# Designing a minibinder against a bacterial acyl-CoA thioesterase

A strand at the edge of a sheet offers backbone hydrogen bonds, but almost any other strand could supply their partners. Recognition also requires side chains that fit the surroundings. On our target, a bacterial acyl-CoA thioesterase, that meant covering aromatic rings and small hydrophobic groups while accommodating the polar atoms among them.

The target sequence: MLIHKTKVQVLFGDTDPYGVVYFVAYFRYFHQGIEEFLRHIGISPKTFFRNREEKFGMPKVAADCRFFMPAFYGDLLEMHTSIKEVKEKAIVFQFQFYRPPETRLAAEGSVTFVAIDHAWNAIPLPKIIAEKIEGL

The starting design, an 85-residue minibinder: GDYRVPIRMVDPIGPNLPLTVNVEKPYRDVDLADLRQFFRDALAEHMKEAAGDPDLEIEVARDEPDSILLRAANGATFDIRFEEL

The predicted pose of the binder on its target:
Amino acid sequence: MLIHKTKVQVLFGDTDPYGVVYFVAYFRYFHQGIEEFLRHIGISPKTFFRNREEKFGMPKVAADCRFFMPAFYGDLLEMHTSIKEVKEKAIVFQFQFYRPPETRLAAEGSVTFVAIDHAWNAIPLPKIIAEKIEGL
Amino acid sequence: GDYRVPIRMVDPIGPNLPLTVNVEKPYRDVDLADLRQFFRDALAEHMKEAAGDPDLEIEVARDEPDSILLRAANGATFDIRFEEL
């Protein structure tokens, strides 16, 4: 299983009034991890989310995030991005967060993308994506 | 008090293809009334920003001691619960 590691600096604007990272910020971190993962396997993020030449889109249709420990402004998190599942028409990415030197899992999440055509119909994963994922 | 806050969002992003989000977030040593007000305000603001409409109408469709349901005019919803730890 390919795991991509991303360092995430928690910014002041990422936190709520209680000083912990607000859940919306984690979805921005997920997006960063996904983009880095895609680049690593040779897929331009620009052509993954919307590909005009191959006539497909990859909207997010599900996301989840569960927190085991709070993260605070100024923390440096380590996010691990990997593919959890590849379906006929969908890809599920998964994420684990750590706050070194703590070794216990701080948070985990997932994001699901569905391939669509211009009319928003779900379609099988485009071959140019499926071939890159298959080699992992 | 100590609370676990499950949040479920549904956002209609396209015809017959909604975005569904589930989050569980713990809070320790907080006042429930303050926490409820924070989420009500923050999630309503999130809905307006996501829609690009600062005047988006948002209904509080359920307002119970341990539960809030927000429903926006564009069809998006947030279902928030406050469960004691």

All structures and binding outcomes here were computational predictions, and none was tested by experiment.

In the starting model, the binder's second strand paired with the target's strand from Val61 to Phe67. Its first helix lay against target Asp16, Pro17, Tyr18, Tyr22, Phe23 and Val24, while its Ile13, Pro15 and Leu17 met target Trp120. Each mutant was made from the current lead, the best design up to that point, and compared with it. Substitutions always refer to the binder.

## 1. Positions 20, 21 and 35

The first mutant, p.Thr20Arg + p.Val21Ile + p.Leu35Ala, was predicted to impair binding severely and was dropped. Binder Thr20 had made backbone hydrogen bonds with target Val61 and Ala63, Val21 had rested against target Phe27 and Ala63, and Leu35 against target Tyr18. The mutant could not be placed reliably, so neither the added bulk on the strand nor the trimmed helix could be singled out.

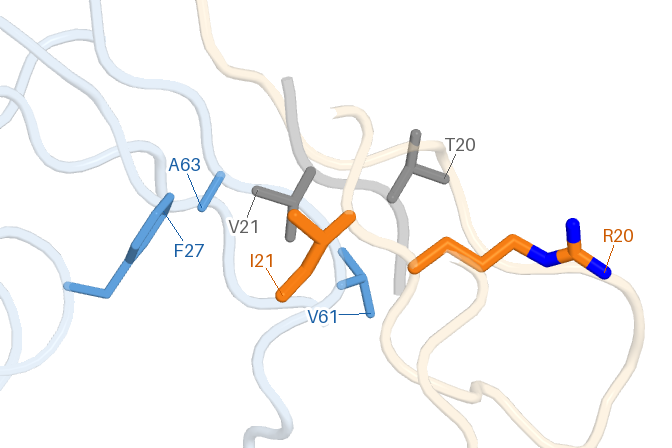
p.Thr20Arg + p.Val21Ile near target Phe27, Val61 and Ala63, with old side chains gray, new ones orange and target residues blue. Each close-up shows one of several predicted models, with close polar atoms joined by dashes; the discussion ignores those that don't recur across predictions.

## 2. Positions 18, 21 and 35

With p.Pro18Met + p.Val21Trp + p.Leu35Val, predicted binding was greatly reduced, and the starting design stayed. Binder Pro18 had only grazed target Val61. A tryptophan may have been too large for valine's place beside target Phe27 and Ala63, but with several substitutions and no dependable model, that remained a guess.

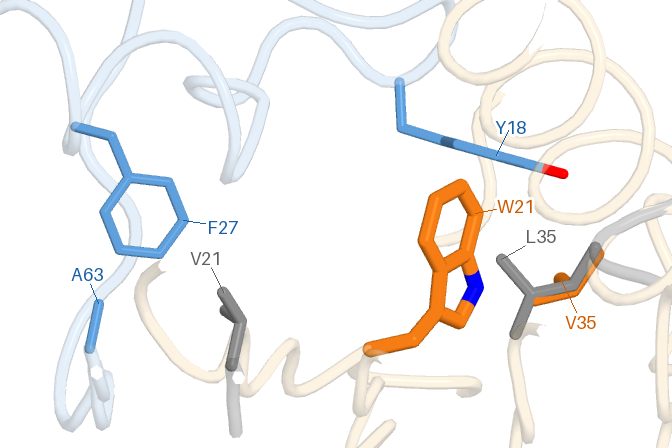
p.Val21Trp + p.Leu35Val, laid onto the earlier design's pose, with target Tyr18, Phe27 and Ala63.

## 3. Position 34

On its own, p.Asp34Tyr was predicted to be strongly deleterious, and we discarded it. This aspartate in the binder's first helix had made only marginal contact with target Tyr18, yet its replacement left the binding geometry uncertain. So faint a contact did not explain so large a loss.

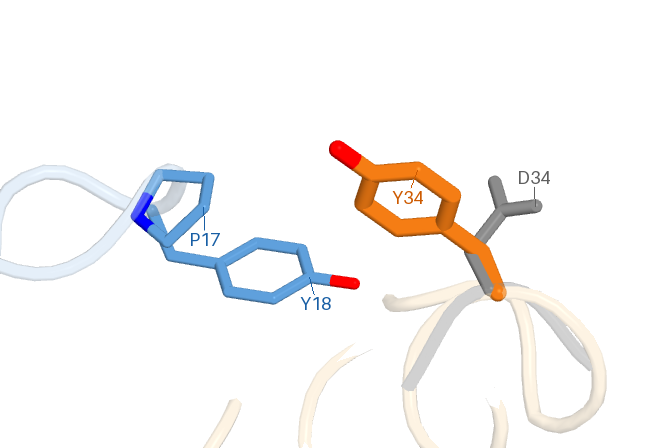
p.Asp34Tyr, laid onto the earlier design's pose, with target Pro17 and Tyr18.

## 4. Position 25

The substitution p.Lys25Gln was predicted to improve binding, and this mutant became the current lead. On the binder's second strand, lysine had formed a salt bridge with target Asp16, hydrogen-bonded to the backbone of target Val21 and leaned on target Phe67. Glutamine gave up the salt bridge, bonded to the backbone of both Val21 and Phe23, and lay against Phe23. A neutral amide can both donate and accept hydrogen bonds, and it probably cost less than a charge to tuck among these hydrophobic residues.

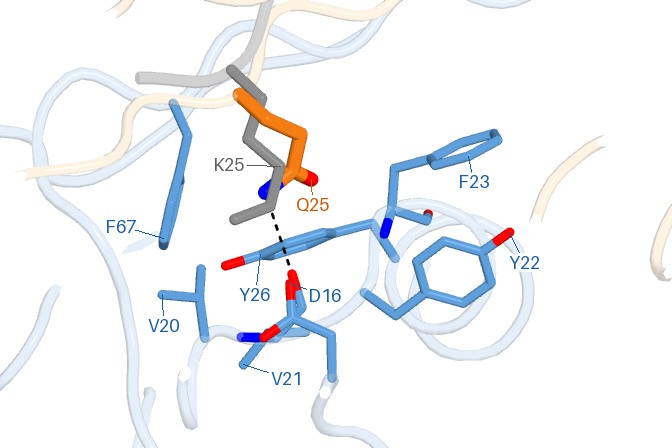
p.Lys25Gln among target Asp16, Val21, Phe23 and Phe67.

## 5. Position 13

Predicted binding was essentially unchanged by p.Ile13Val, which was not kept. Isoleucine on the binder's first strand had rested on target Trp120, whereas valine, one carbon smaller, only brushed it. This particular contact apparently contributed little.

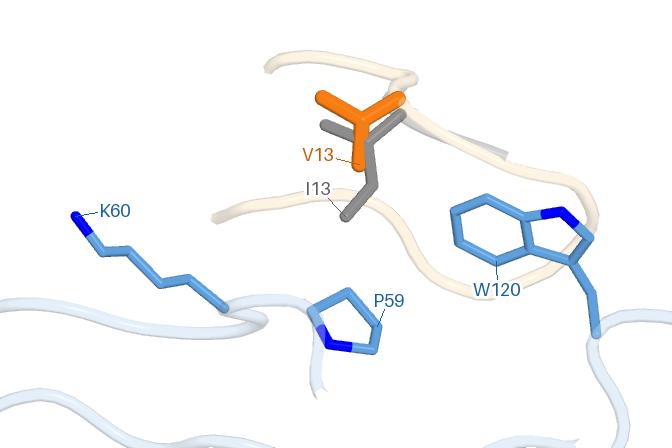
p.Ile13Val near target Pro59, Lys60 and Trp120.

## 6. Positions 46 and 50

The pair p.His46Asp + p.Ala50Phe was predicted to be beneficial, and both were carried forward. In the binder's first helix, His46 had scarcely reached target Val24, while Asp46 lay against target Tyr22 and hydrogen-bonded to it. Ala50 had no consistent contact, and Phe50 just skimmed Val24. A carboxylate is a natural partner for a tyrosine hydroxyl, making Asp46 the more plausible contributor, although neither substitution was tried alone.

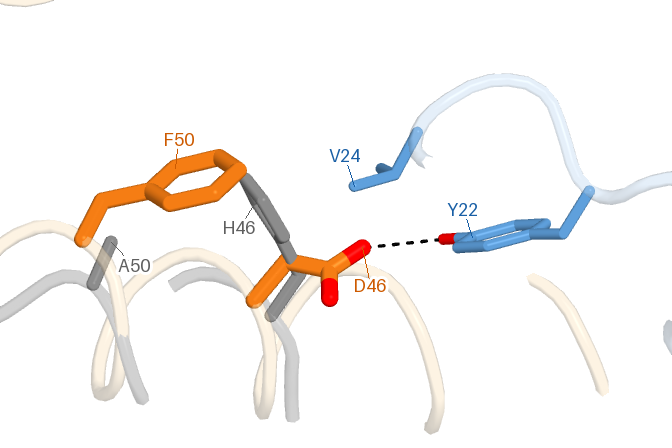
p.His46Asp + p.Ala50Phe with target Tyr22 and Val24.

## 7. Positions 15 and 24

For p.Pro15Met + p.Glu24Asn, predicted binding was sharply reduced, so the current lead stood. In a binder loop, Met15 lost proline's contact with target Trp120. On the strand, Asn24 lost glutamate's backbone pairing with target Cys65, keeping only a light touch there and on Phe67.

Binder Ile13 and Val21 also left target Trp120 and Ala63. New contacts from binder Val23, Pro26 and Tyr27 to target Phe67, Pro70 and Val20, respectively, did not compensate. The strand may have shifted, and either substitution could have been responsible.

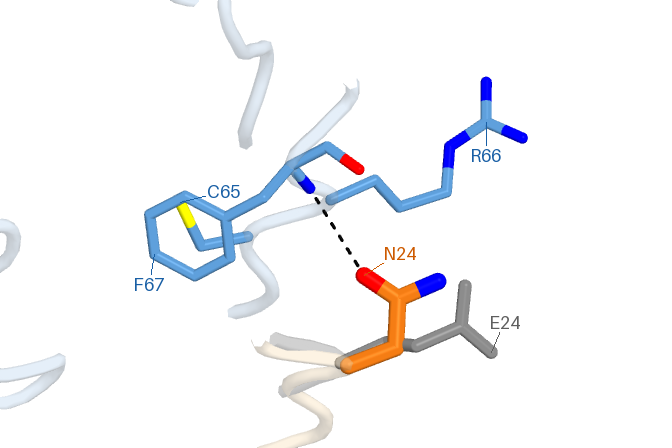
p.Glu24Asn beside target Cys65, Arg66 and Phe67.

## 8. Positions 6, 28 and 58

Together, p.Pro6Leu + p.Arg28Pro + p.Ile58Val were predicted to improve binding, and all three entered the current lead. Binder positions 6 and 58 had no regular target contact before or after. Neither had Arg28, but Pro28 settled against target Pro70. Along the same strand, binder Asn22 gained a hydrogen bond to target Asp64, and Glu24 a salt bridge with target Arg66. Proline's rigid ring may have helped seat the strand, though indirect effects from the other substitutions remained possible.

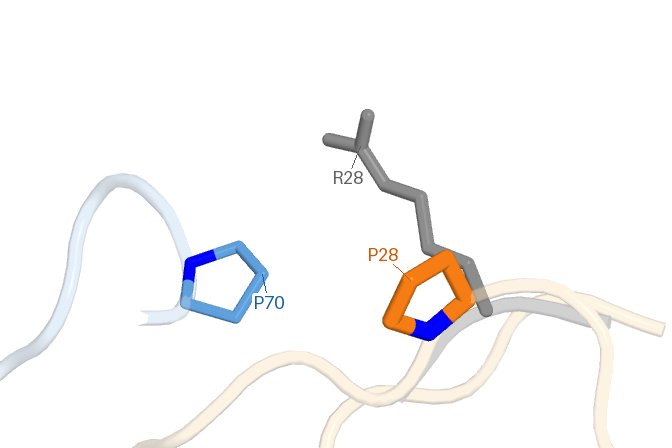
p.Arg28Pro next to target Pro70.

## 9. Position 25

We found that p.Gln25Asp was predicted to impair binding heavily, and glutamine was retained. In the current lead, binder Gln25 touched target Val20 and Phe67 and bonded to the backbone of target Val21. The mutant gave no trustworthy complex. Unlike lysine and glutamine, the short, ionized aspartate cannot donate a hydrogen bond to a backbone carbonyl, and its charge may also have been repelled by target Asp16.

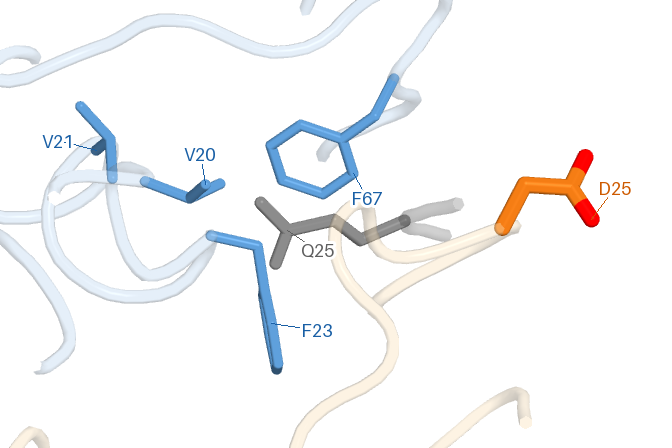
p.Gln25Asp among target Val20, Val21, Phe23 and Phe67.

## 10. Positions 20, 38 and 46

The combination p.Thr20Ile + p.Phe38Ile + p.Asp46Leu was predicted to be highly deleterious and was set aside. Binder Ile20 preserved the backbone pairing. In the helix, however, Phe38 had spanned target Asp16, Pro17, Tyr18 and Tyr22, and isoleucine reached only Pro17 and Tyr18. Leu46 traded the hydrogen bond to Tyr22 for contact with target Val24.

Binder Asp34 and Leu35 also lost backbone hydrogen bonds to Tyr18, and Gln25 left target Val20. A loosened helix seemed the likeliest explanation.

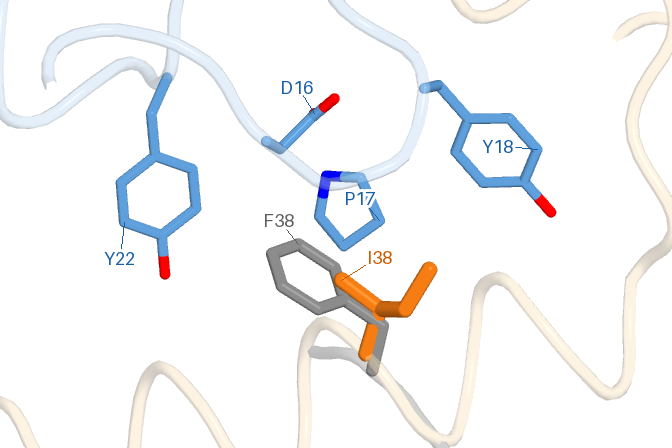
p.Phe38Ile with target Asp16, Pro17, Tyr18 and Tyr22.

## 11. Positions 14 and 30

Predicted binding was reduced by p.Gly14Ser + p.Val30Glu, and neither was kept. Binder Ser14 met target Trp120 more fully than glycine had, but neighboring Pro15 lost that contact. Binder Glu30 still touched target Tyr18, though a carboxylate may have suited the ring less than valine did. The salt bridge from binder Glu24 to target Arg66 also disappeared, as did binder Leu35's backbone bond to Tyr18.

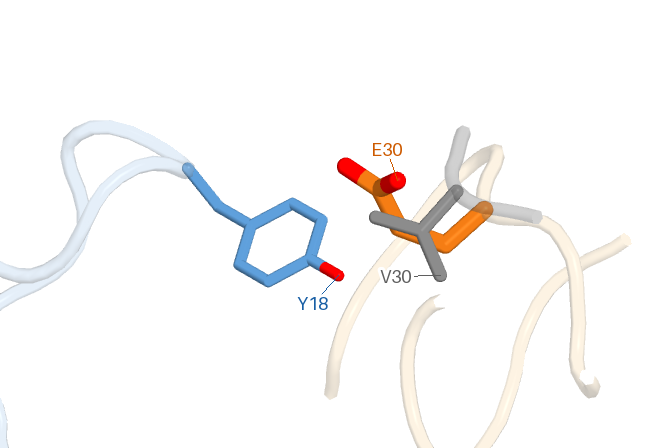
p.Val30Glu beside target Tyr18.

## 12. Positions 29, 72 and 78

With p.Asp29Asn + p.Ala72Gly + p.Phe78Tyr, predicted binding was improved, and the set was adopted. None of the new residues consistently touched the target, and Tyr78 gave up phenylalanine's faint contact with target Phe23. Binder Met9 now met that ring, while Gln25 and Ala42 lost contact with target Val20 and Tyr22, respectively. These shifts did not clearly explain the gain, which may have arisen within the binder's fold.

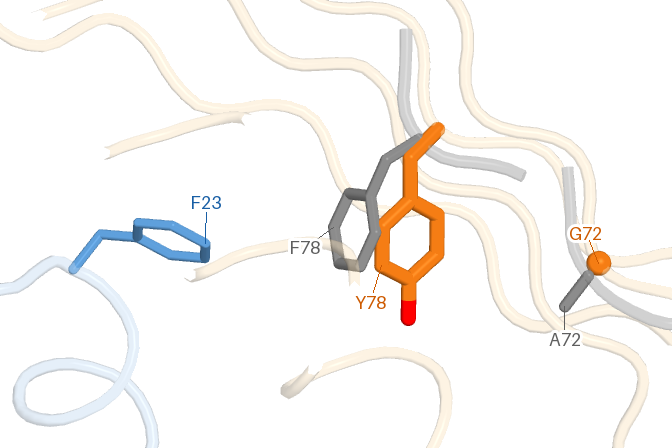
p.Phe78Tyr + p.Ala72Gly, shown with target Phe23.

## 13. Positions 27 and 39

The mutant p.Tyr27Leu + p.Phe39Val was predicted to impair binding and went no further. Binder Tyr27 had hydrogen-bonded to target Asp16 and nestled against Tyr18 and Val20, whereas leucine, lacking both ring and hydroxyl, just brushed Val20. In the helix, Val39 fell short of target Tyr22, which phenylalanine had reached.

Binder Ala42 regained contact with Tyr22, but binder Asn22, Pro26 and Pro28 lost their links to target Asp64, Met69 and Pro70, respectively. Losing either aromatic could have loosened the fit.

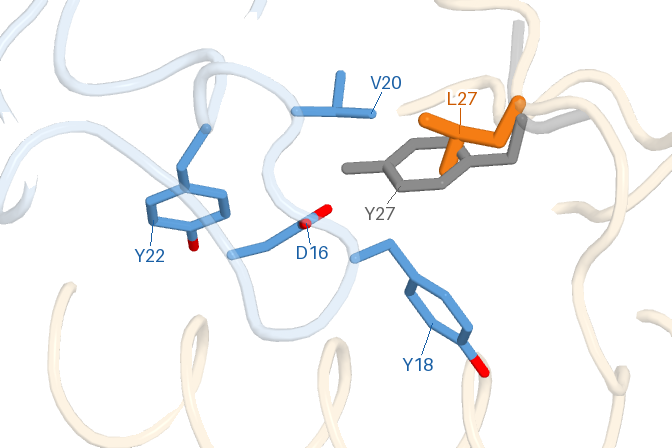
p.Tyr27Leu among target Asp16, Tyr18, Val20 and Tyr22.

## 14. Positions 15, 22 and 43

Taken together, p.Pro15Ala + p.Asn22Lys + p.Leu43Asp were predicted to be deleterious, leaving the current lead in place. Binder Ala15 still touched target Trp120. Lys22 kept the backbone pairing with target Ala63 and Cys65 but lost asparagine's hydrogen bond to Asp64, with no salt bridge in return. Asp43 exchanged leucine's contact with target Phe23 for a hydrogen bond to Tyr22. Putting a charge where that hydrophobic contact had been may have contributed to the loss.

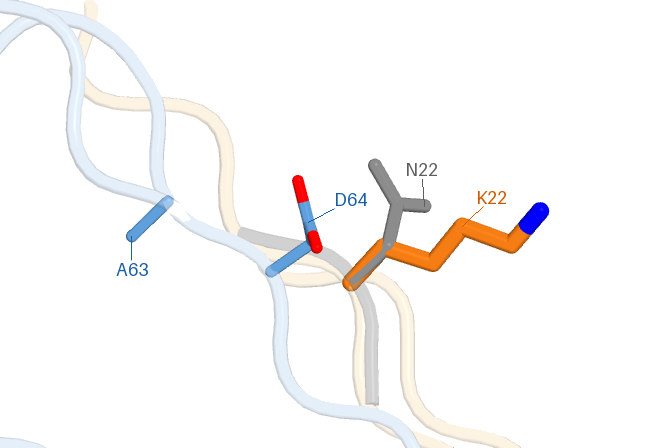
p.Asn22Lys beside target Ala63 and Asp64.

## 15. Position 35

The substitution p.Leu35Met was predicted to be neutral, and leucine stayed. Both binder residues lay against target Tyr18 and hydrogen-bonded to it through their backbone. A flexible hydrophobic side chain of similar size apparently served equally well.

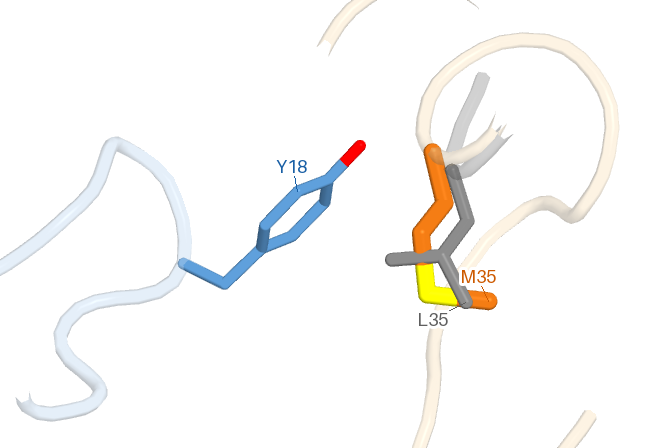
p.Leu35Met against target Tyr18.

## 16. Positions 7 and 20

For p.Ile7Leu + p.Thr20Ile, predicted binding was about the same, and the pair was not adopted. Binder Leu7 maintained the contact with target Phe23, and Ile20 kept the backbone bonds to target Val61 and Ala63. This tolerance suggested that mutant 10 had suffered mainly from its helix substitutions.

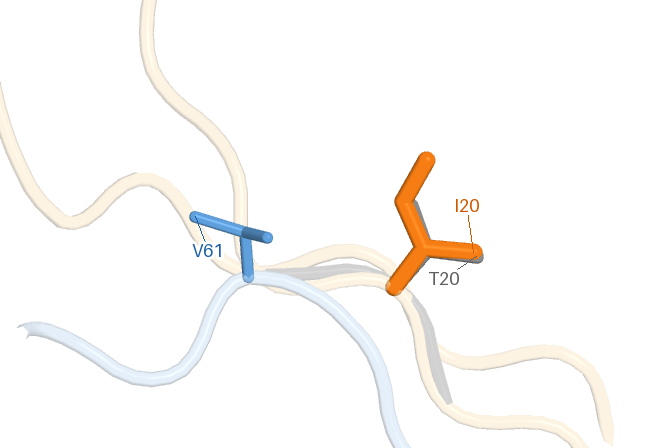
p.Thr20Ile beside target Val61.

## What the predictions favored

The best design was mutant 12, which carried p.Pro6Leu + p.Lys25Gln + p.Arg28Pro + p.Asp29Asn + p.His46Asp + p.Ala50Phe + p.Ile58Val + p.Ala72Gly + p.Phe78Tyr. Its interface was modelled with confidence, and predicted binding was greatly improved over the start.

The final sequence: GDYRVLIRMVDPIGPNLPLTVNVEQPYPNVDLADLRQFFRDALAEDMKEFAGDPDLEVEVARDEPDSILLRGANGATYDIRFEEL

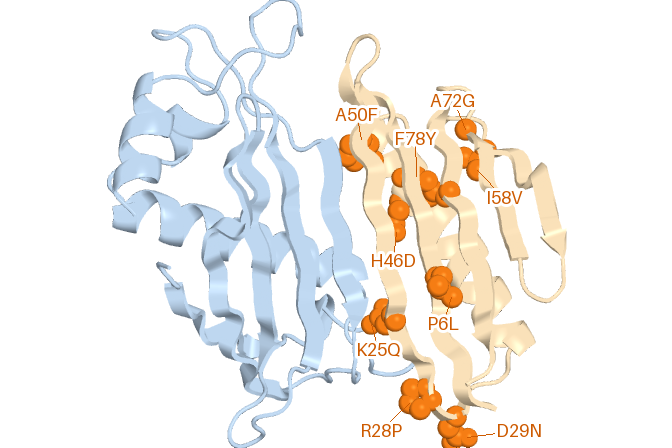
The final complex, with the target pale blue, the binder pale orange and side chains that differ from the start as orange spheres.

The predictions favored a binder strand paired with target Val61, Ala63, Cys65 and Phe67 through positions 20, 22 and 24. Between these, valines at 21 and 23 met target Phe27, while Asn22 and Glu24 engaged target Asp64 and Arg66. The clearest isolated preference was at binder position 25, for a neutral amide able to reach the target backbone.

Around the strand, the favored designs had binder Tyr27 bonded to target Asp16, Pro28 against target Pro70, and Phe38, Phe39 and Asp46 around target Tyr22. Hydrophobic side chains at 30 and 35 covered target Tyr18, those at 7, 9 and 43 covered target Phe23, and those at 15 and 17 covered target Trp120. Conservative substitutions were tolerated at 7, 13, 20 and 35.

The predictions argued most directly against aspartate at binder position 25 and tyrosine at 34. More tentatively, because these substitutions came in groups, they discouraged enlarging Val21, shrinking the aromatics at 27, 38 and 39, or placing acidic residues at 30 and 43.